The target is CRISPR-associated endoribonuclease Cas2: MRYYILVYDVNEKRVVKVHRLLRRYLQWRQRSVFEGYLADEELGELLRRLDSIIDESEDSVVFYSLPSDKVVHSFHIGAPPDRFENVL

The starting antibody Fv, numbered sequentially along each chain, is: VH: QVQLVQSGAEVKKPGSSVKVSCKASGYDFYSYLVSWVRQAPGQGLEYLGYIFPLINIKNYNEKFKGRVTITADKSTSTAYMELSSLRSEDTAVYYCARNERTTLSSVDIIVWGQGTMVTVSS VL: DVVMTQSPLSLPVTLGQPASISCRSSQSLLDDKGKNYLNWFQQRPGQSPRRLIYKASNRDSGVPDRFSGSGSGTDFTLKISRVEAEDVGVYYCMQSLQSPTTFGQGTKLEIK

Predicted starting complex, target first:
């Protein structure tokens, strides 16, 4: 099990479907950013499902893989990220 | 820059096994699939399967299921393909290859190793 | 498995003349986003394969302009506008839409 930070840039035609898929596996933080723990099997399943949705010629999904969330130090400027949780 | 360097040629008897190594350099070994493809003398290319080293997920061409084992050693950036119960028709050049993108559904190959000749003869 | 059929299997060409290689798949290679998962590879004598064309029509980095790919669905073509001596080798199409990935039989291009 590893910690992931996921950032995406997906065409508006597909972004709703991608967002809904990612919410089943990861915690939404803001805009195009998700994070959380995934078992190896869960990541494999997520990758297969993302492949069926995205257009590789114009969409981008990047995973940053970390051994744990304890190596992440974050801070914010402006509004707290949680106010974006209810926005698609 | 991106390189895949394979182990040397091997001569094997029918019924034995062979294990071919593929050492990767010039990129993040964790992040890309490693595929295996073979080419019998004077013949076309045949896909064997892949491994995703980050999470040790594997996929095998059903034709070879039960005979092929693909593994990876992340500490040495080396992938391995083992083929068991060898027959004369397994005589081929075996290639490792790196995929263009991390997809488990469709496989796009762009970088090839130099190939390893495996000869199976009695 | 998706069967990939190339034509011709042997292609003798005069230097400077055009060459054309056909590839037909037993199933459509067009995905629901309008992309064709068909690649072309060149294998020069004694060398590993090298990708020339991906997604049916996109030339890979460093591939000369004289190479072009076209087609959609089940029928695809690789064209060389003017054959050069360095183009000698075997050309393969490969489908990457359906598991397992499969290749055509190869087309041997040689100079007359």

Every structure here, and every gain, loss or tie, is computed rather than measured.

Heavy-chain Ser106, in CDR-H3, has no steady contact with the target. Does changing serine 106 to lysine leave binding intact? Yes, and predicted binding improves greatly. The lysine only grazes target Asp51, while light-chain Lys33 gains a hydrogen bond to the target's Ile53 backbone and light-chain Lys35 a salt bridge to its Asp55. Extra positive charge probably suits this acidic patch. This mutant becomes our reference.

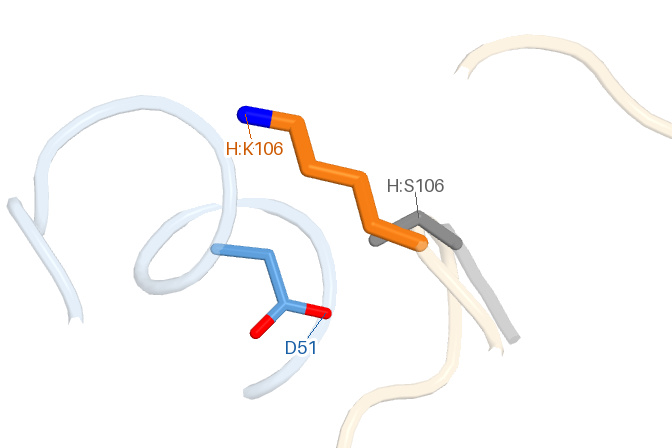
Heavy-chain serine 106 to lysine beside target Asp51, with the old side chain gray, the new one orange and the target blue. Only one of the repeated predictions is pictured each time, with dashes for its possible hydrogen bonds; the text goes by what most predictions agree on, which may be fewer bonds.

Light-chain Lys35, in CDR-L1, forms that salt bridge and hydrogen-bonds to target Ser57. Does lysine 35 to asparagine make the binder stickier? No, it is predicted to be about equally sticky. A hydrogen bond to target Asp55 replaces both contacts, so the charge seems dispensable. The reference stays.

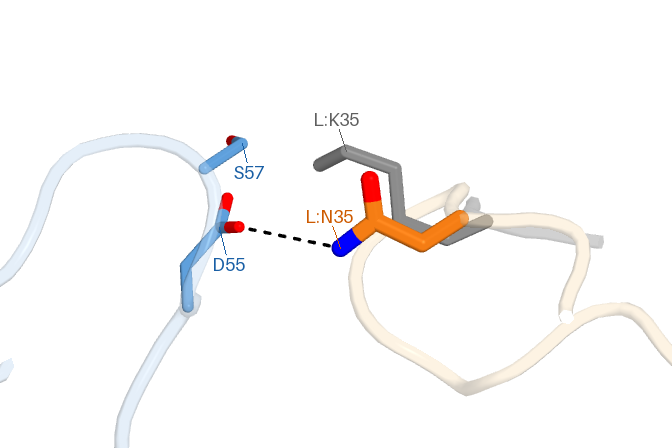
Light-chain lysine 35 to asparagine, with target Asp55 and Ser57.

Nearby, light-chain Lys33 hydrogen-bonds to the backbone of target Ser52 and Ile53 and lies against Ile53 through Asp55. If we change lysine 33 to arginine, do we lose affinity? Yes, predicted affinity falls. Arginine touches target Ser52 and Ile54, bonding to the latter's backbone, and heavy-chain Leu104 loses its backbone bond to target Asp51. The broader tip may fit lysine's site poorly.

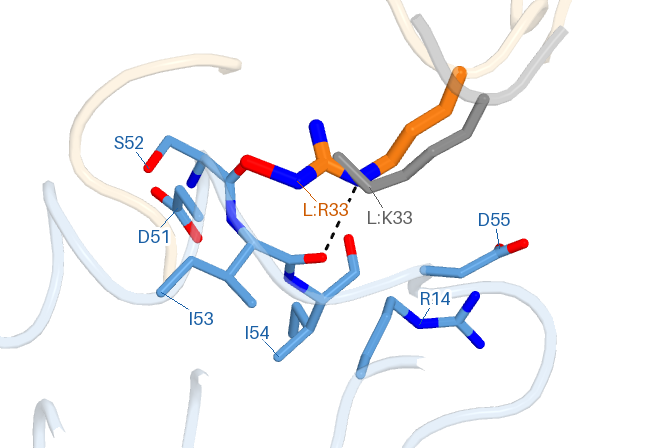
Light-chain lysine 33 to arginine, with target Arg14 and Asp51 through Asp55.

Heavy-chain Arg101 rests against target Glu56, while light-chain Asp60 has no stable contact. Do arginine 101 to glycine and aspartate 60 to alanine leave binding intact? No, they impair predicted binding. Neither new residue engages the target, and hydrogen bonding to its Asp51 shifts from heavy-chain Thr103 and Leu104 to Ser105. Glycine may loosen the loop, though neither replacement is tested alone.

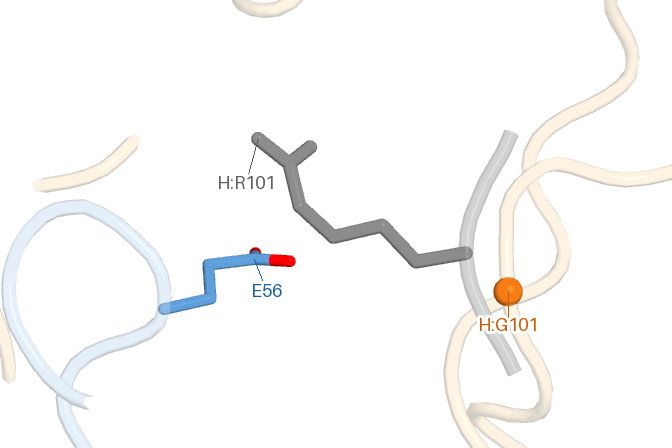
Heavy-chain arginine 101 to glycine, with target Glu56.

Heavy-chain Leu104 nestles against Gly44, Leu47 and Arg48 on a target helix, where its neighbor Ser105 brushes Arg48 and Asp51. Is the binder stickier with heavy-chain leucine 104 to phenylalanine and serine 105 to aspartate, plus light-chain lysine 33 to valine? No, it is predicted to be less sticky. The aspartate forms a salt bridge with target Arg48, but phenylalanine packs only against Leu47, and valine cannot make lysine's hydrogen bonds. Those losses plausibly outweigh the new charge pair.

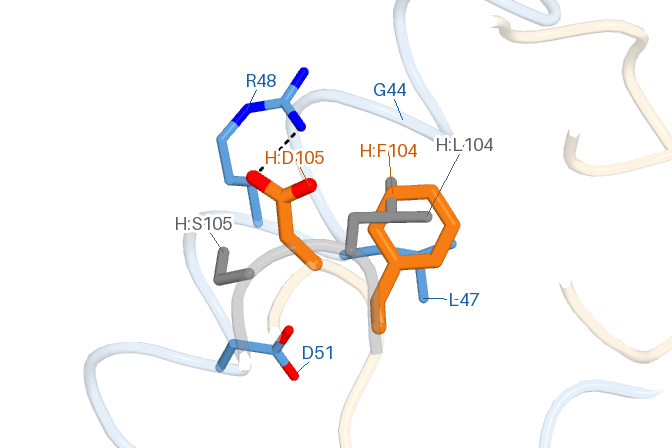
Heavy-chain leucine 104 to phenylalanine and serine 105 to aspartate, with target Gly44, Leu47, Arg48 and Asp51.

Heavy-chain Leu54, in CDR-H2, contacts the target's strand residues Arg2 and Ser65, and light-chain Tyr37 touches and hydrogen-bonds to its Glu56. If we change leucine 54 to isoleucine and tyrosine 37 to arginine, do we lose affinity? Yes, predicted affinity falls steeply. The complex cannot be modelled reliably, so contacts cannot tell us why.

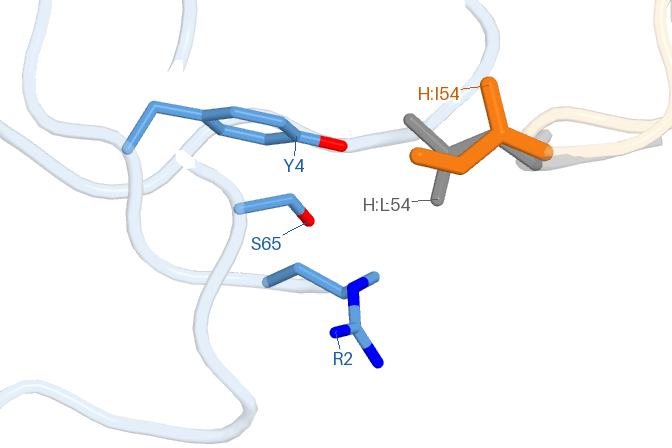
Heavy-chain leucine 54 to isoleucine, with target Arg2, Tyr4 and Ser65.

Heavy-chain Thr103 hydrogen-bonds to target Asp51, and light-chain Lys35 still holds target Asp55 and Ser57. Do threonine 103 to serine and lysine 35 to asparagine leave binding intact? Yes, and they improve it in the prediction. Serine keeps the Asp51 bond, and asparagine bonds to Asp55. Since asparagine alone is neutral, serine or the pairing probably helps, although the contacts do not show how. Both replacements enter the reference.

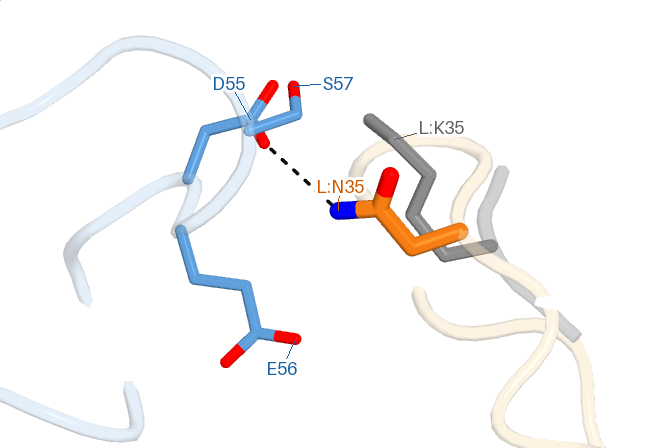
Light-chain lysine 35 to asparagine, with target Asp55, Glu56 and Ser57.

Heavy-chain Leu104 sits on the target helix, light-chain Lys33 bonds to target backbone, and light-chain Tyr37 leans on target Glu56. Do leucine 104 to lysine, lysine 33 to tyrosine and tyrosine 37 to histidine make the binder stickier? No, it is predicted to be far less sticky. No trustworthy bound arrangement emerges, leaving the cause unresolved.

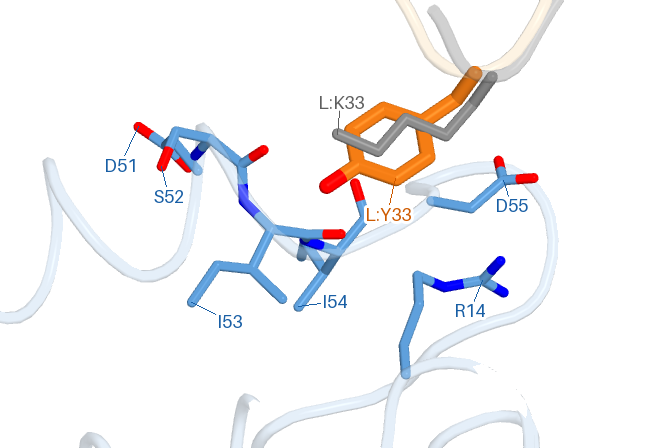
Light-chain lysine 33 to tyrosine, laid onto the reference pose, with target Arg14 and Asp51 through Asp55.

Heavy-chain Ile57 only skims target Asp40, Gly44 and Arg48, while heavy-chain Thr102 and light-chain Ser99 make no lasting contact. If we change isoleucine 57 to aspartate, threonine 102 to valine and serine 99 to leucine, do we lose affinity? No, we gain predicted affinity. Aspartate forms a salt bridge with target Arg48, and heavy-chain Ser105 gains a hydrogen bond to target Asp51. The valine and leucine remain unengaged, so the charge pair is the likeliest explanation, though it is not isolated. All three join the reference.

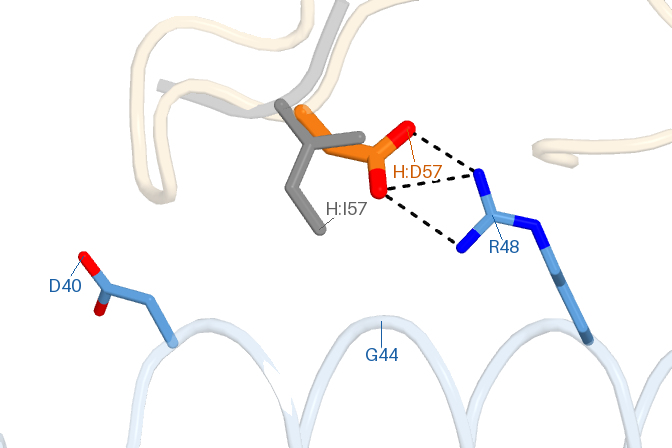
Heavy-chain isoleucine 57 to aspartate, with target Asp40, Gly44 and Arg48.

Heavy-chain Leu104 still covers target Gly44, Leu47 and Arg48, with its backbone bonded to Asp51. Does leucine 104 to tyrosine leave binding intact? No, it severely impairs predicted binding. The Gly44 contact and backbone bond disappear, as does heavy-chain Tyr50's hydrogen bond to target Arg48. The ring probably fits the helix poorly, and new polar contacts elsewhere do not compensate.

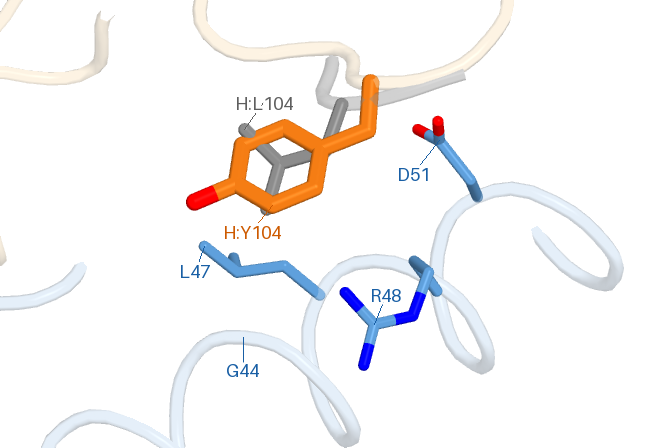
Heavy-chain leucine 104 to tyrosine, with target Gly44, Leu47, Arg48 and Asp51.

Light-chain Tyr37 lies against Glu56 in a target loop. Does tyrosine 37 to isoleucine make the binder stickier? No, it is computed to be much less sticky. Isoleucine hardly reaches Glu56, and heavy-chain Arg101 trades its bond to that residue's backbone for a salt bridge. Tyrosine's reach and flat face seem to matter.

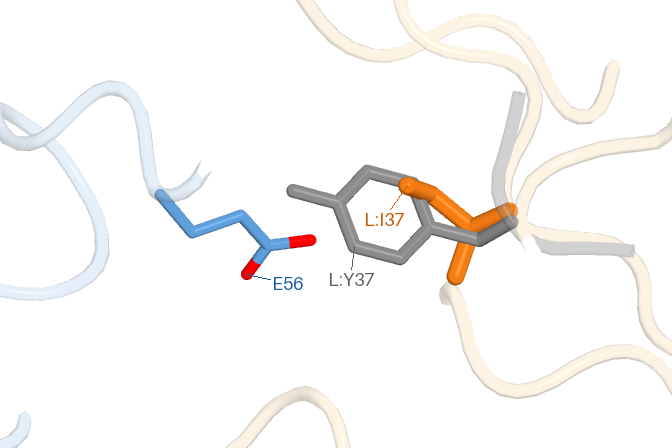
Light-chain tyrosine 37 to isoleucine, with target Glu56.

Heavy-chain Asp57 and Leu104 both engage target Arg48, one by charge and one by packing. If we change aspartate 57 to serine and leucine 104 to threonine, do we lose affinity? Yes, predicted affinity drops sharply. Serine has no steady partner, threonine merely grazes Arg48, and heavy-chain Tyr50 lets go of it too. Together, the replacements appear to remove much of the grip on the helix.

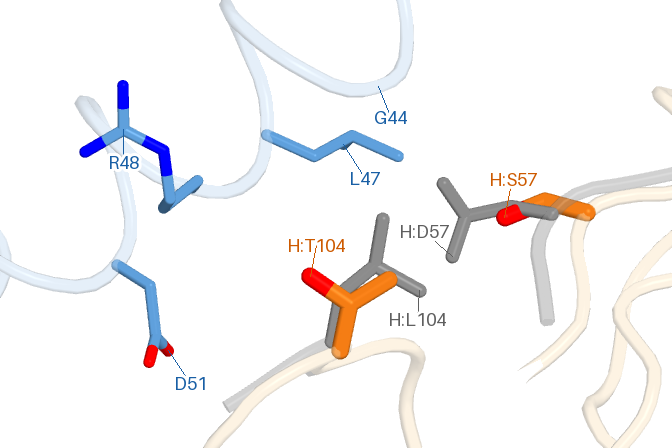
Heavy-chain leucine 104 to threonine and aspartate 57 to serine, with target Gly44, Leu47, Arg48 and Asp51.

On the heavy chain, Asn56 has no stable contact, Arg101 bonds to target Glu56's backbone, and Lys106 brushes target Asp51. Do asparagine 56 to serine, arginine 101 to asparagine and lysine 106 to arginine leave binding intact? Yes, predicted binding is essentially untouched. Serine stays unengaged, asparagine hydrogen-bonds to Glu56, and the new arginine bonds to Asp51's backbone and pairs with Glu56. One arginine may be standing in for the other. We keep the reference.

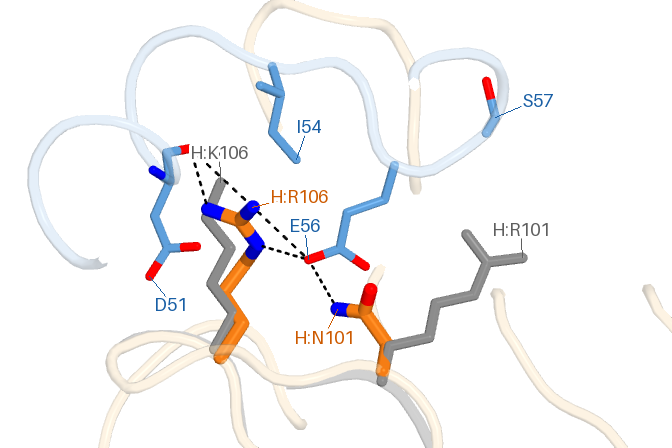
Heavy-chain lysine 106 to arginine and arginine 101 to asparagine, with target Asp51, Ile54, Glu56 and Ser57.

Return to heavy-chain Leu104, spanning target Gly44, Leu47 and Arg48. Does leucine 104 to valine make the binder stickier? No, it is predicted to be less sticky. Valine keeps the backbone bond to target Asp51 but misses Gly44, and heavy-chain Tyr50 loses its bond to Arg48. Being hydrophobic is apparently insufficient without leucine's shape.

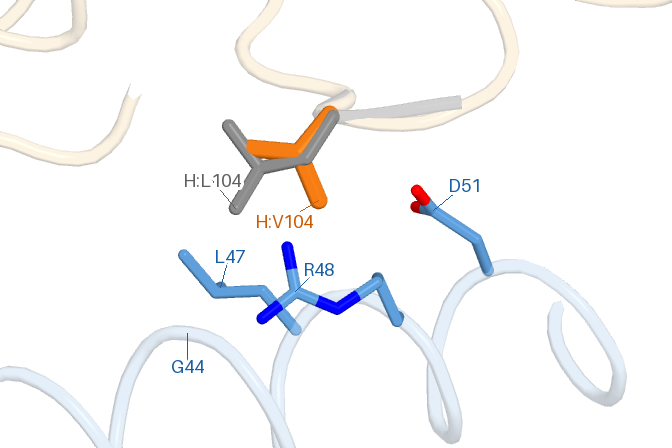
Heavy-chain leucine 104 to valine, with target Gly44, Leu47, Arg48 and Asp51.

Heavy-chain Tyr50 hydrogen-bonds to target Arg48, and heavy-chain Ser103 and Ser105 to target Asp51. If we change tyrosine 50 to aspartate, serine 103 to threonine and serine 105 to proline, do we lose affinity? Yes, modelled affinity falls a long way. All three bonds vanish. Threonine moves onto target Leu47, while heavy-chain Leu104 leaves both it and Gly44. Proline may reshape the loop, and new salt bridges from heavy-chain Arg101 do not rescue the combination.

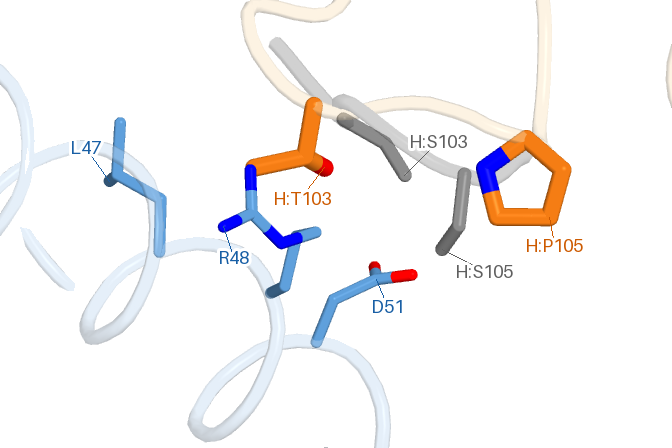
Heavy-chain serine 103 to threonine and serine 105 to proline, with target Leu47, Arg48 and Asp51.

In heavy-chain CDR-H2, Phe52 meets target Leu47, Leu54 meets target Arg2 and Ser65, and Asp57 pairs with target Arg48. Do phenylalanine 52 to tryptophan, leucine 54 to isoleucine and aspartate 57 to isoleucine leave binding intact? No, predicted binding suffers greatly. Tryptophan keeps Leu47, but position 54 disengages, and Arg48 loses its salt bridge and its bond to heavy-chain Tyr50. Any of these losses could contribute.

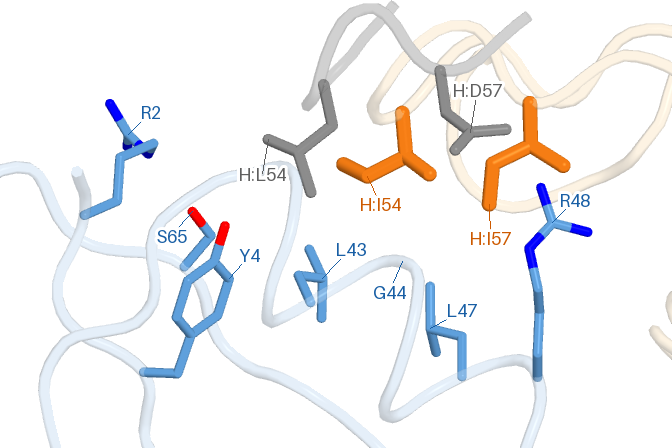
Heavy-chain leucine 54 to isoleucine and aspartate 57 to isoleucine, with target residues including Arg2, Leu47, Arg48 and Ser65.

Heavy-chain Asp57, Ser103 and Leu104 hold the target helix around Arg48 and Asp51. Do aspartate 57 to glycine, serine 103 to lysine and leucine 104 to isoleucine make the binder stickier? No, it is expected to be far less sticky. Glycine gives up the salt bridge, lysine turns to target Glu56, and isoleucine keeps the packing but loses the backbone bond. Disrupted polar contacts may be responsible, even though heavy-chain Lys106 now pairs with Asp51.

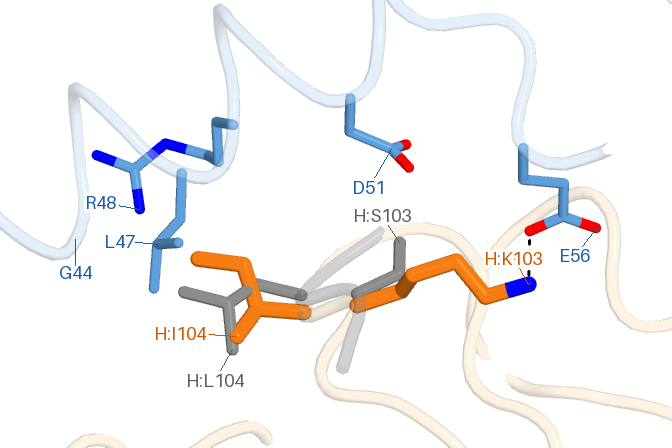
Heavy-chain leucine 104 to isoleucine and serine 103 to lysine, with target Gly44, Leu47, Arg48, Asp51 and Glu56.

Heavy-chain Ser103 and Leu104 bond to target Asp51, and light-chain Lys33 to the backbone just beyond. If we change serine 103 to histidine, leucine 104 to tryptophan and lysine 33 to phenylalanine, do we lose affinity? Yes, predicted affinity falls heavily. Histidine bonds to target Glu56, tryptophan misses target Gly44, and phenylalanine spreads over target Arg14 and Ile53 through Asp55. The rings seem a poor exchange for the original hydrogen bonds.

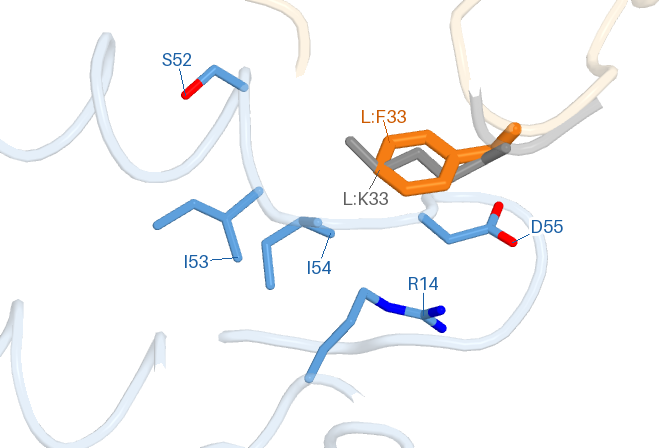
Light-chain lysine 33 to phenylalanine, with target Arg14 and Ser52 through Asp55.

The best design is therefore the standing reference, predicted to bind far better than the start. It carries heavy-chain isoleucine 57 to aspartate, threonine 102 to valine, threonine 103 to serine and serine 106 to lysine, with light-chain lysine 35 to asparagine and serine 99 to leucine.

Its sequence is: VH: QVQLVQSGAEVKKPGSSVKVSCKASGYDFYSYLVSWVRQAPGQGLEYLGYIFPLINDKNYNEKFKGRVTITADKSTSTAYMELSSLRSEDTAVYYCARNERVSLSKVDIIVWGQGTMVTVSS VL: DVVMTQSPLSLPVTLGQPASISCRSSQSLLDDKGNNYLNWFQQRPGQSPRRLIYKASNRDSGVPDRFSGSGSGTDFTLKISRVEAEDVGVYYCMQSLQLPTTFGQGTKLEIK

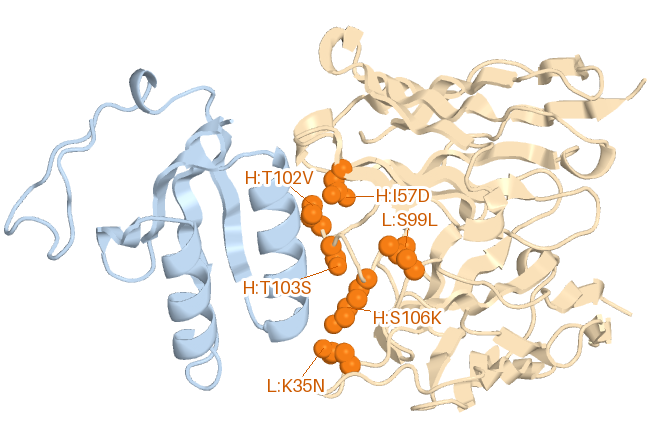
The whole final complex, with the target pale blue, the binder pale orange and side chains that differ from the start as orange spheres.

So what does Cas2 want from a binder? Along its helix, the predictions favor heavy-chain Leu104 against target Gly44, Leu47 and Arg48, surrounded by polar partners: heavy-chain Asp57 and Tyr50 for target Arg48, and the small hydroxyls of heavy-chain Ser103 and Ser105 for target Asp51. Heavy-chain Phe52, Leu54 and Ile55 supply further hydrophobic packing.

Toward the target's acidic stretch, they favor a positive residue at heavy-chain 106, light-chain Lys33 for backbone hydrogen bonds, and light-chain Tyr37 against target Glu56, which also pairs with light-chain Lys55. Light-chain 35 accepts lysine or asparagine. They disfavor aromatic or shorter residues at heavy-chain 104, arginine at light-chain 33, isoleucine at light-chain 37, and combinations that strip Arg48 or Asp51 of their partners, even when new contacts appear elsewhere.